# Side-chain swaps in a minibinder against a NimA-like flavoprotein

The target, a NimA-like FMN-containing flavoprotein from Promicromonosporaceae: MTQWTSSDTITPLQDDEIWDLLSMIPIGRLATAAAGEPDIFPVNFAVANREIYIKTTPGSKLVEAAVNPKVAFEVDQWGPDFADSVVIKGTVRILDTDAEMAVAEATGLATYTTTEKTEWLRITPTEVSGRRFARAERGE

The starting binder, 83 residues long: SFSEENIVKLILTLQKELPGFRPSWYPSDKPGILRFVLSNGSKIDITEDEFDILIDYVEKGDGEKVVKFLGDNFPNFRKQYLN

Computed backbone of the complex, before any changes:
Amino acid sequence: MTQWTSSDTITPLQDDEIWDLLSMIPIGRLATAAAGEPDIFPVNFAVANREIYIKTTPGSKLVEAAVNPKVAFEVDQWGPDFADSVVIKGTVRILDTDAEMAVAEATGLATYTTTEKTEWLRITPTEVSGRRFARAERGE
Amino acid sequence: SFSEENIVKLILTLQKELPGFRPSWYPSDKPGILRFVLSNGSKIDITEDEFDILIDYVEKGDGEKVVKFLGDNFPNFRKQYLN
């Protein structure tokens, strides 16, 4: 093995690989910047139609931060010899139509077992990137 | 192309038959393929022709035929939901 192939240690994920990975990981990180204040929210999420759906509560800090729609969203996973990271830049929308709600509800995203009202957020990607970091080494 | 309204109807029909059915889904890079990612991480790739058959059953209210069709044609679906 030659060590000069350091491009073998960071490789791009293909689009289907990215969306498969997003579909298998239950928790991601939503980064917001309302009024210039950076925040990071760990969130449960679901994937439908290459968009990210998040269920939360009305008046939460997350809903308040979503007034600035520009967001980033990240997931990662780790194996013994690799790490994958997916970053989505996009816009977040607070859902408010029946058609949007039907898509969100069909995800079946598990949340609190309550009859209280919920808020749905949807992230529409503007840029999607995925990377695999493979252990650089001398073989085994 | 796969209409979002019909995809939602299919999922809701399946959830009535199989309450734990909670897939992620997205249109694949492969043309004419709708991918469902099941909760155990396995995948089923549904063609437009298969989707049309499924939607016909959904429109007729025949959720049992939807489940049977998926079990017969997609081993990953059968393994996770039908044993």

The site on the target centres on a strand, A46 to A48, and the loop residues N49 and R50 that follow it. On one side is a helix carrying D15, D16, W19, D20 and S23. On the other is a helix running through A102, V103, A106 and T107 into the loop at G108.

The binder lays its first strand, residues 24 to 27, along the target strand. Its first helix faces target V103 and A106, while its sheet and the loop after the first strand face the target's aspartates.

All structures here are models, and every effect on binding is an estimate that no experiment has tested. Each mutant is made from the best design so far, called the parent, and compared with it. Swaps always refer to binder residues.

## 1. E4→P/Q15→N

Both swaps lie in the binder's first helix. E4 hydrogen-bonds to target N49 and rests against target V103, and Q15 hydrogen-bonds to the backbone of target A106.

The result is a large predicted loss, and the parent stays. The mutant cannot be placed on the target with confidence. Proline has no polar side chain to offer target N49, and asparagine may be too short to reach the backbone that glutamine does. Either swap could be responsible.

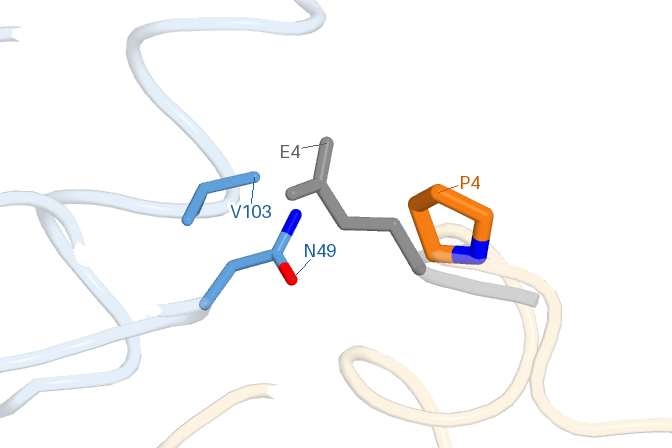
E4→P overlaid on the parent's pose near target N49 and V103, with the old side chain gray, the new one orange and target residues blue. Each close-up shows one of several predicted models, with close polar atoms joined by dashes; some don't hold up in repeat predictions, and the text doesn't count them.

## 2. E4→D/R22→Q/Y26→Q/R35→Y

Binder E4 touches target N49 and V103, and binder R22 lies against target G108, hydrogen-bonding to its backbone. Binder Y26 sits among target D16, W19 and R50, with hydrogen bonds to the D16 backbone and to D20. Binder R35 forms a salt bridge with that same D20.

Together the swaps bring a large predicted loss and are dropped. No reliable binding mode emerges. Removing both an aromatic ring and a positive charge beside the target's acidic helix is a plausible cause, though the swaps cannot be separated.

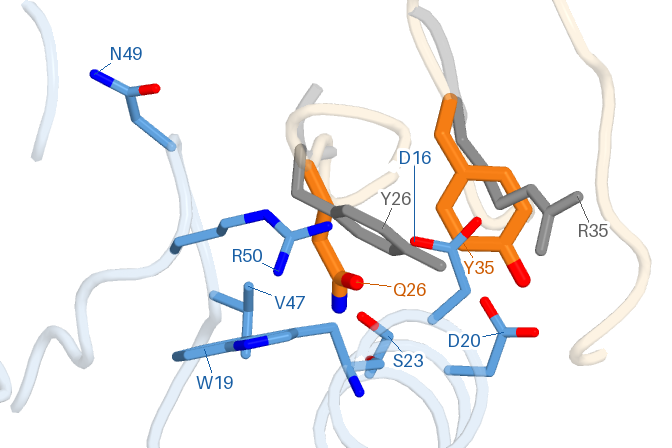
Y26→Q and R35→Y overlaid on the parent's pose, with target residues including D16, W19, D20 and R50.

## 3. K30→D

Binder K30, in the loop after the first strand, has no lasting contact with the target.

This single swap gives a large predicted loss and is set aside. The mutant's placement is uncertain, and direct contacts do not explain why. One possibility is charge: a new aspartate next to binder D29 makes this loop more negative where it approaches target D15 and D16.

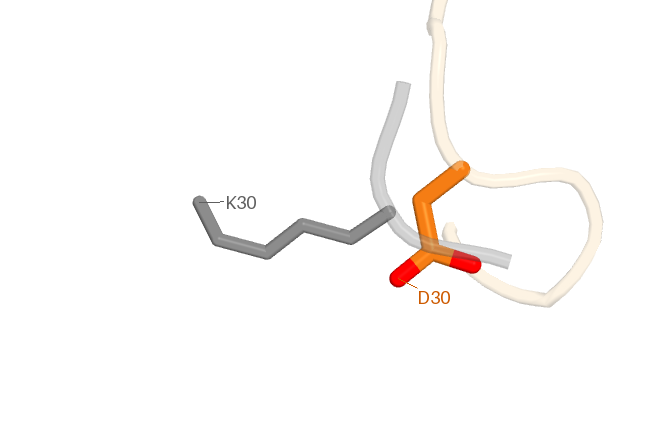
K30→D overlaid on the parent's pose, with no target residue near enough to draw.

## 4. P23→V/P27→I

These prolines flank the binder's first strand. P23 has no persistent target contact, while P27 rests on target N49 and hydrogen-bonds through its backbone to target R50.

The pair yields a predicted gain and becomes the parent. Binder V23 grazes target V47 and T107. Binder I27 keeps the backbone bond to R50 but no longer rests on N49. Valine and isoleucine both favor extended backbones and, unlike proline, have a backbone NH, so they may help the strand settle against the target. Which swap matters more is unresolved.

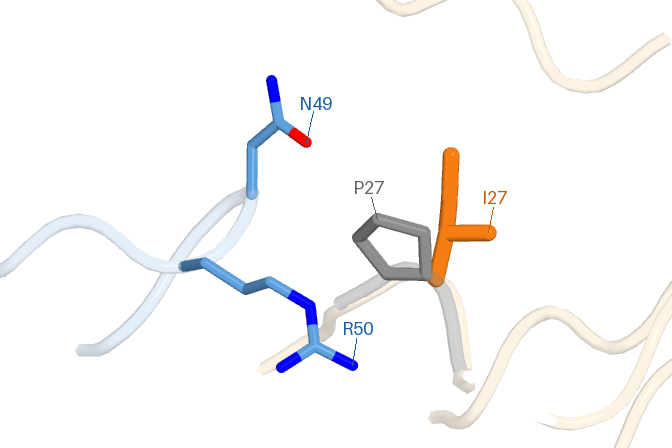
P27→I beside target N49 and R50.

## 5. V8→Y/V23→Y

Binder V8, in the first helix, sits against target V103 and A106. Binder V23 lightly brushes target V47 and T107.

A large predicted loss follows, so both valines stay. Binder Y8 contacts target A102 and A106 but not V103, and binder E4 also loses its packing against V103. Binder Y23 makes only the same faint contacts as valine. The ring at position 8 may be too bulky for the close fit between the helices, although position 23 could share the blame.

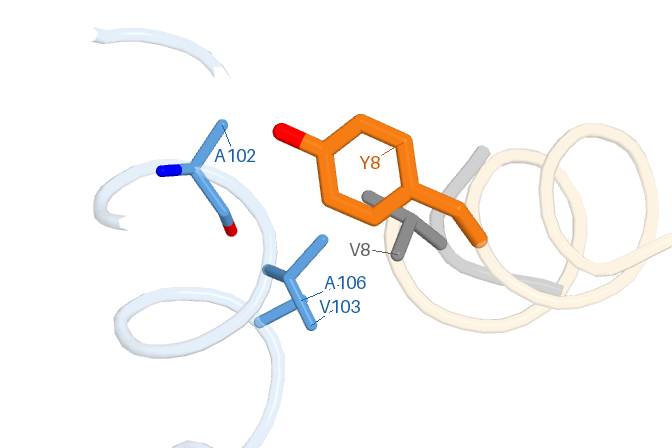
V8→Y facing target A102, V103 and A106.

## 6. L12→F/Q15→M

In the binder's first helix, L12 makes no consistent target contact, and Q15 hydrogen-bonds to the backbone of target A106.

The mutant is rejected with a large predicted loss. Modelling finds no dependable position for it. Methionine cannot donate glutamine's hydrogen bond, which fits the idea from mutant 1 that this position needs both reach and an amide. Neither mutant changes position 15 alone, however.

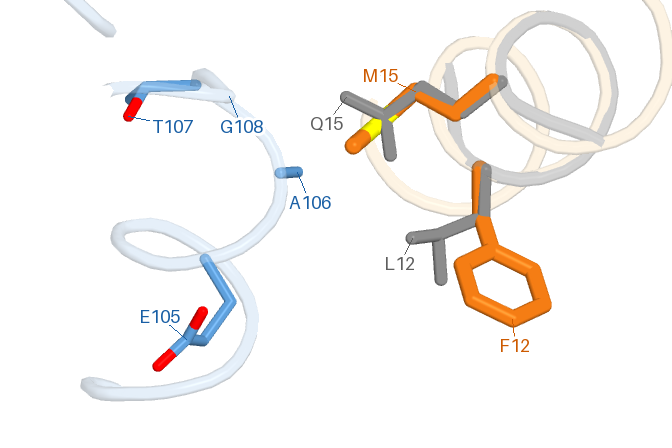
Q15→M and L12→F overlaid on the parent's pose, near target E105, A106, T107 and G108.

## 7. D29→N

Binder D29 hydrogen-bonds through its backbone to target D16, and its negative side chain sits close to both target D15 and D16.

Here there is a predicted gain, and the mutant takes over as parent. Binder N29 keeps the backbone bond to D16 and now lies against target D15 and hydrogen-bonds to it. Asparagine is nearly the same size as aspartate, but it is neutral and its amide can donate to a carboxylate. The swap probably replaces a repulsion with an attraction while demanding little change in shape.

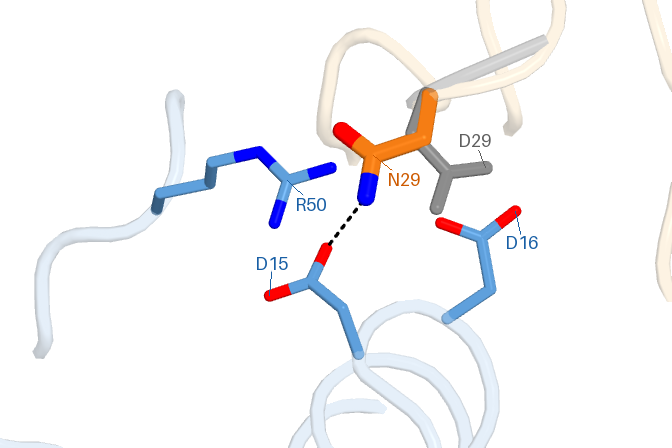
D29→N with target D15, D16 and R50.

## 8. W25→Y

Binder W25 pairs backbone to backbone with target V47 and N49, and it packs against target A48 and N49.

Although one aromatic residue replaces another, the predicted loss is large, and tryptophan is kept. Binder Y25 shows the same backbone bonds and packing partners, so the contacts do not account for the result. Tryptophan's broader ring may cover the surface better or give more support to the binder's own fold.

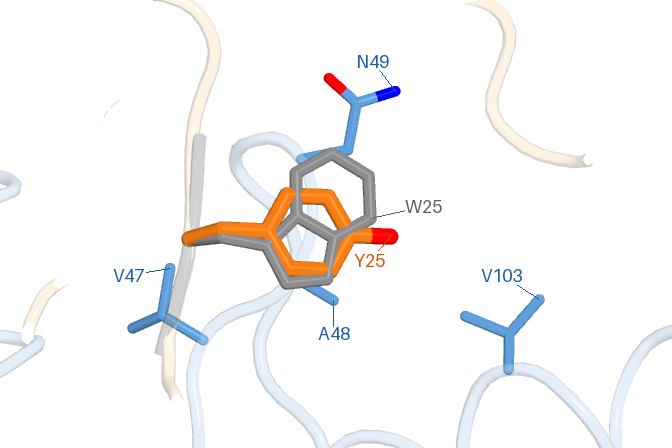
W25→Y near target V47, A48, N49 and V103.

## 9. S24→W

Binder S24, at the start of the first strand, nestles against target S23 and V47 and hydrogen-bonds to the V47 backbone.

The swap produces a large predicted loss and is discarded. The mutant has no well-defined place on the target. Tryptophan removes the hydroxyl and probably finds no room where the target's helix and strand meet.

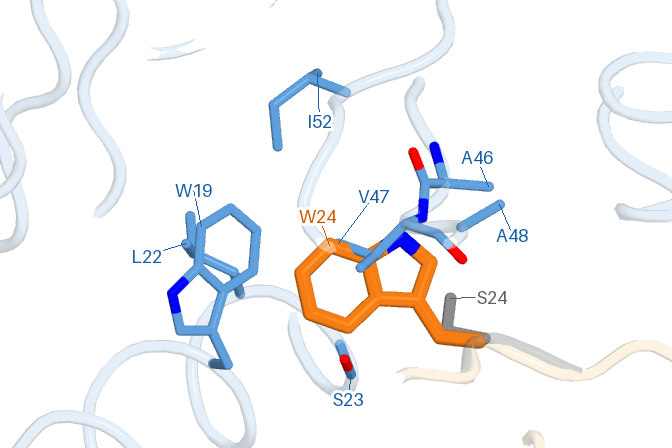
S24→W overlaid on the parent's pose, among target residues including W19, S23, A46 and V47.

## 10. L12→W/S24→Y/W25→K/Y26→K

In the current parent, binder L12 touches target A106. Binder S24 fits against target S23 and V47, binder W25 pairs with the target strand, and binder Y26 contacts target D16, W19, D20 and R50.

The parent stands, as this set carries a large predicted loss. No convincing complex is modelled. Lysine might seem suited to the nearby aspartates, but the mutant gives up both aromatic residues of the strand and puts a ring at position 24. Mutants 8 and 9 suggest that the swaps at 24 or 25 could each be enough to do harm.

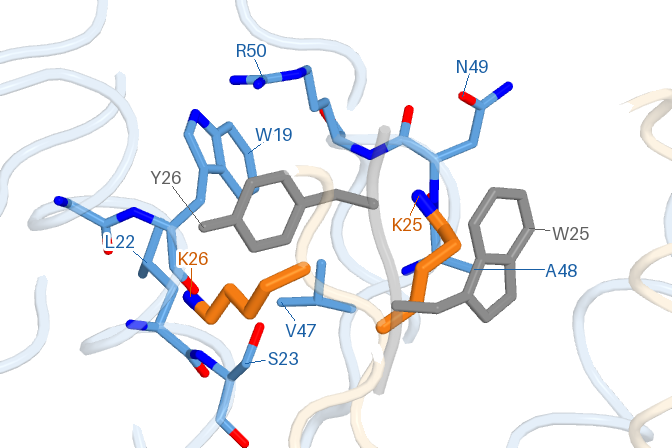
Y26→K and W25→K overlaid on the parent's pose, with target residues including W19, V47, A48, N49 and R50.

## 11. V8→E

Binder V8 packs against the small nonpolar side chains of target A102, V103 and A106.

Glutamate here means a large predicted loss, and valine remains. The binder adopts a different pose, in which its E8 has no stable contact with the target. The original patch offers no partner for a carboxylate, so burying one there is likely costly. Taken with mutant 5, this points to a compact nonpolar residue at position 8.

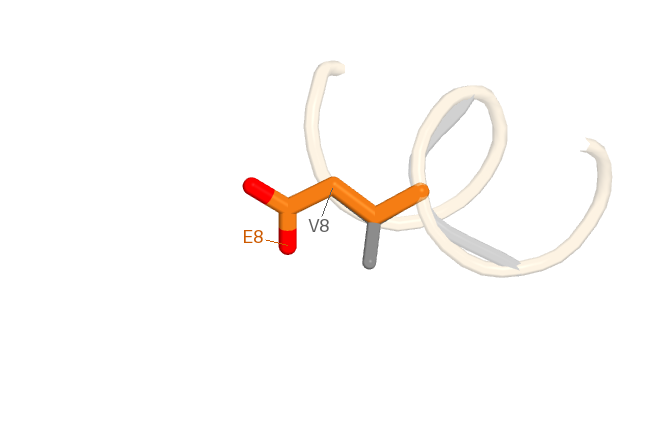
V8→E with the parent binder overlaid on the mutant's pose, and no target residue close enough to draw.

## 12. E4→M/R22→Y/V23→A/Y26→E

Binder E4 contacts target N49 and V103, binder R22 rests on target G108, and binder V23 skims target V47 and T107. Binder Y26 packs and hydrogen-bonds along the target's acidic helix.

The outcome is a large predicted loss, and none of the swaps is kept. The mutant's pose is unreliable. Glutamate at position 26 would bring a negative charge near target D16 and D20 while removing the ring that lies against target W19. That is a reasonable suspect, but the other swaps may contribute.

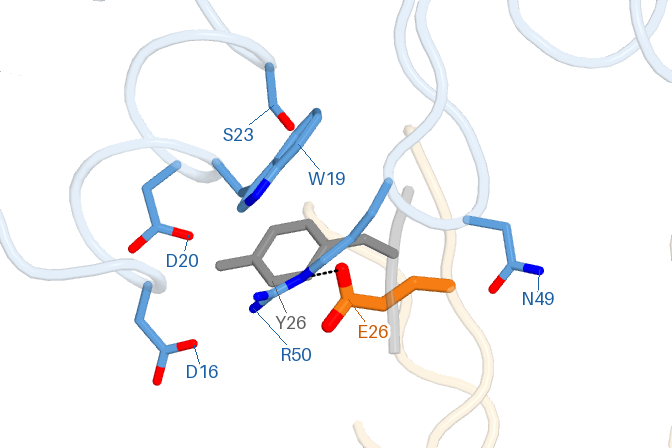
Y26→E with target residues including D16, W19, D20 and R50.

## 13. I27→P/N40→D

Binder I27 hydrogen-bonds through its backbone to target R50. Binder N40 is a loop residue with no regular target contact.

Predicted binding is essentially unchanged, and the parent is retained. Binder P27 keeps the bond to R50, and binder D40 stays clear of the target. Elsewhere, binder R22 gains a hydrogen bond to the backbone of target F45, while binder S24 loses its bond to target V47. Since proline can return at little apparent cost, the gain in mutant 4 may owe more to position 23, though the accompanying N40→D leaves this uncertain.

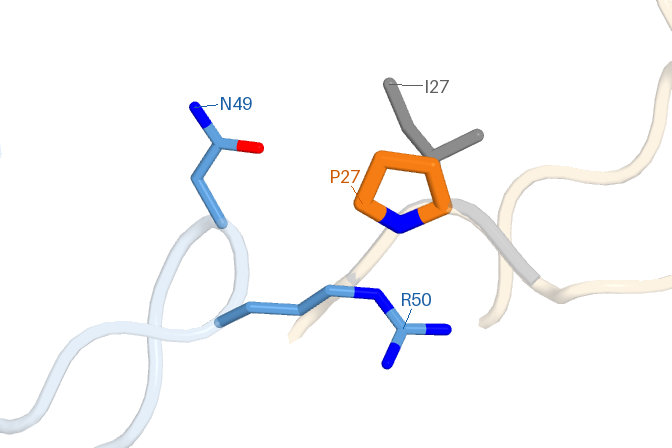
I27→P beside target N49 and R50.

## 14. S24→T

Binder S24 lies against target S23 and V47, with a hydrogen bond to the V47 backbone.

The added methyl group comes with a large predicted loss, so serine stays. Binder T24 still touches S23 and V47 but lacks the hydrogen bond. Binder W25 also loses its backbone pairing with target V47, and binder N29 its backbone bond to target D16. The space appears so tight that even a small branch shifts the strand, in keeping with the results for larger residues here.

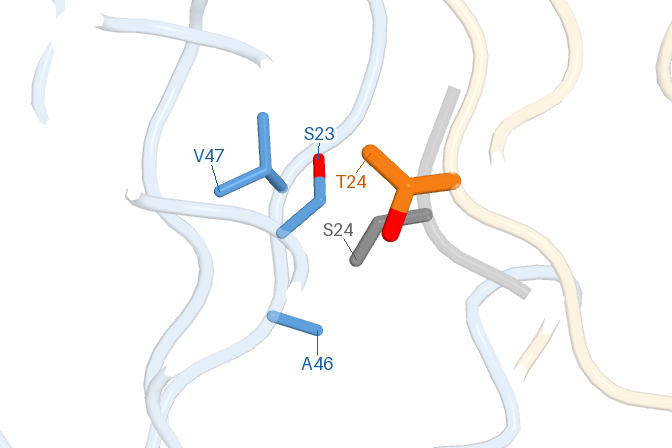
S24→T among target S23, A46 and V47.

## 15. N29→D/L34→V/N40→D/P75→E

Binder N29 lies against target D15, hydrogen-bonds to it, and bonds through its backbone to target D16. Binder L34 in the second strand, N40 in a loop and P75 in the fourth helix have no sustained target contacts.

This combination shows a predicted loss and is not carried forward. None of the new residues holds a contact with the target, and binder S24 loses its hydrogen bond to target V47. Restoring the negative charge at position 29 probably undoes the benefit seen in mutant 7, though the other swaps may play a part.

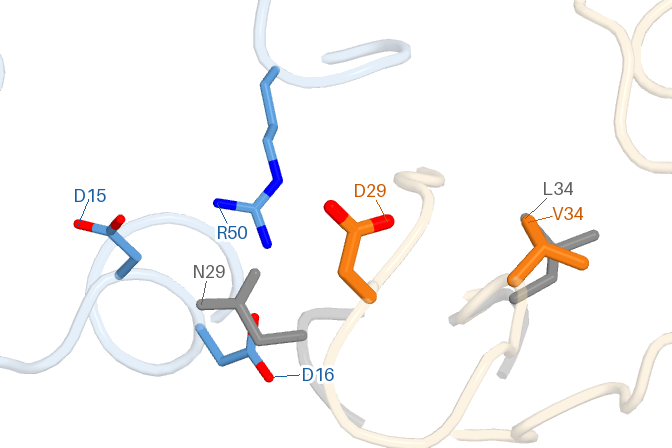
N29→D and L34→V, with target D15, D16 and R50.

## 16. N6→D/L18→Y/K30→D/I44→L

Binder K30 just grazes target D16. Binder N6 in the first helix, L18 in a loop and I44 in the third strand make no lasting contact with the target.

The set delivers a predicted gain and becomes the parent. Binder D30 likewise only grazes D16, and the other new residues remain out of contact. Binder V23, however, gains a backbone-to-backbone hydrogen bond with target T107. The swaps may act indirectly by adjusting the binder's shape, and none can be credited alone.

K30→D by itself gave a large predicted loss in mutant 3. It may be tolerated now because neighbouring position 29 is neutral, but other residues differ too.

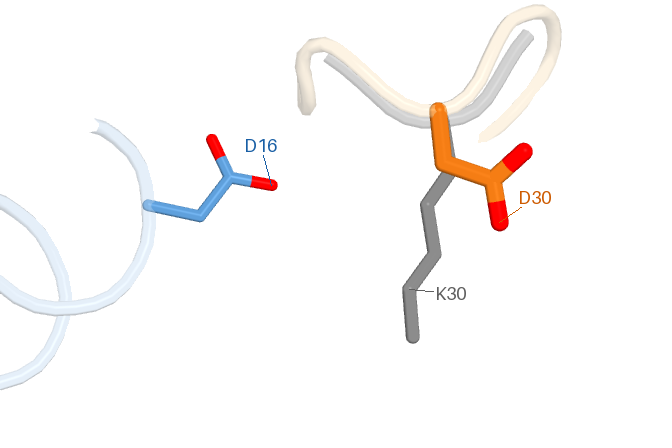
K30→D near target D16.

## The resulting design

Mutant 16 is the best design overall: SFSEEDIVKLILTLQKEYPGFRVSWYISNDPGILRFVLSNGSKLDITEDEFDILIDYVEKGDGEKVVKFLGDNFPNFRKQYLN

It carries N6→D/L18→Y/P23→V/P27→I/D29→N/K30→D/I44→L. Compared with the start, it shows a large predicted gain, and its interface is modelled with confidence.

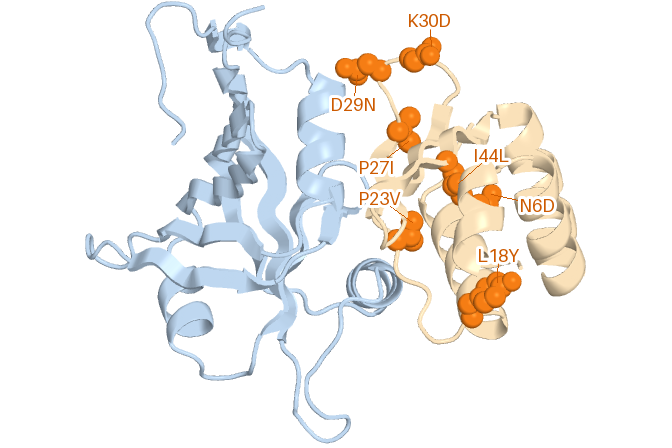
The whole final complex, with the target pale blue, the binder pale orange and the side chains that differ from the start as orange spheres.

## What this target wants from a binder

The predictions favor a binder strand that pairs closely with target V47 and N49. Binder position 24 does best as serine, small enough to fit and able to hydrogen-bond to the V47 backbone, whereas threonine and tryptophan each bring large predicted losses. Position 25 favors tryptophan even over tyrosine. Tyrosine at 26 combines packing on target W19 with hydrogen bonds to target D16 and D20, though it is never replaced alone. Position 27 contributes through its backbone and appears to accept isoleucine or proline. Valine at 23 supplies a backbone bond to target T107 in the final model.

Facing the target's aspartates, the models favor hydrogen-bond donors and positive charge. Binder S28 and N29 bond to target D16 and D15, and binder R35 and K43 form salt bridges with target D20. The clearest evidence is the preference for asparagine over aspartate at binder position 29. Acidic residues in this loop call for caution, since aspartate at 30 fares differently in different backgrounds.

Against target V103 and A106, the predictions favor compact nonpolar packing from binder V8 and I11, with binder Q15 reaching the A106 backbone. The main things to avoid are charge and probably bulk at binder position 8, side chains larger than serine at 24, and a carboxylate pointed at the target's acidic helix.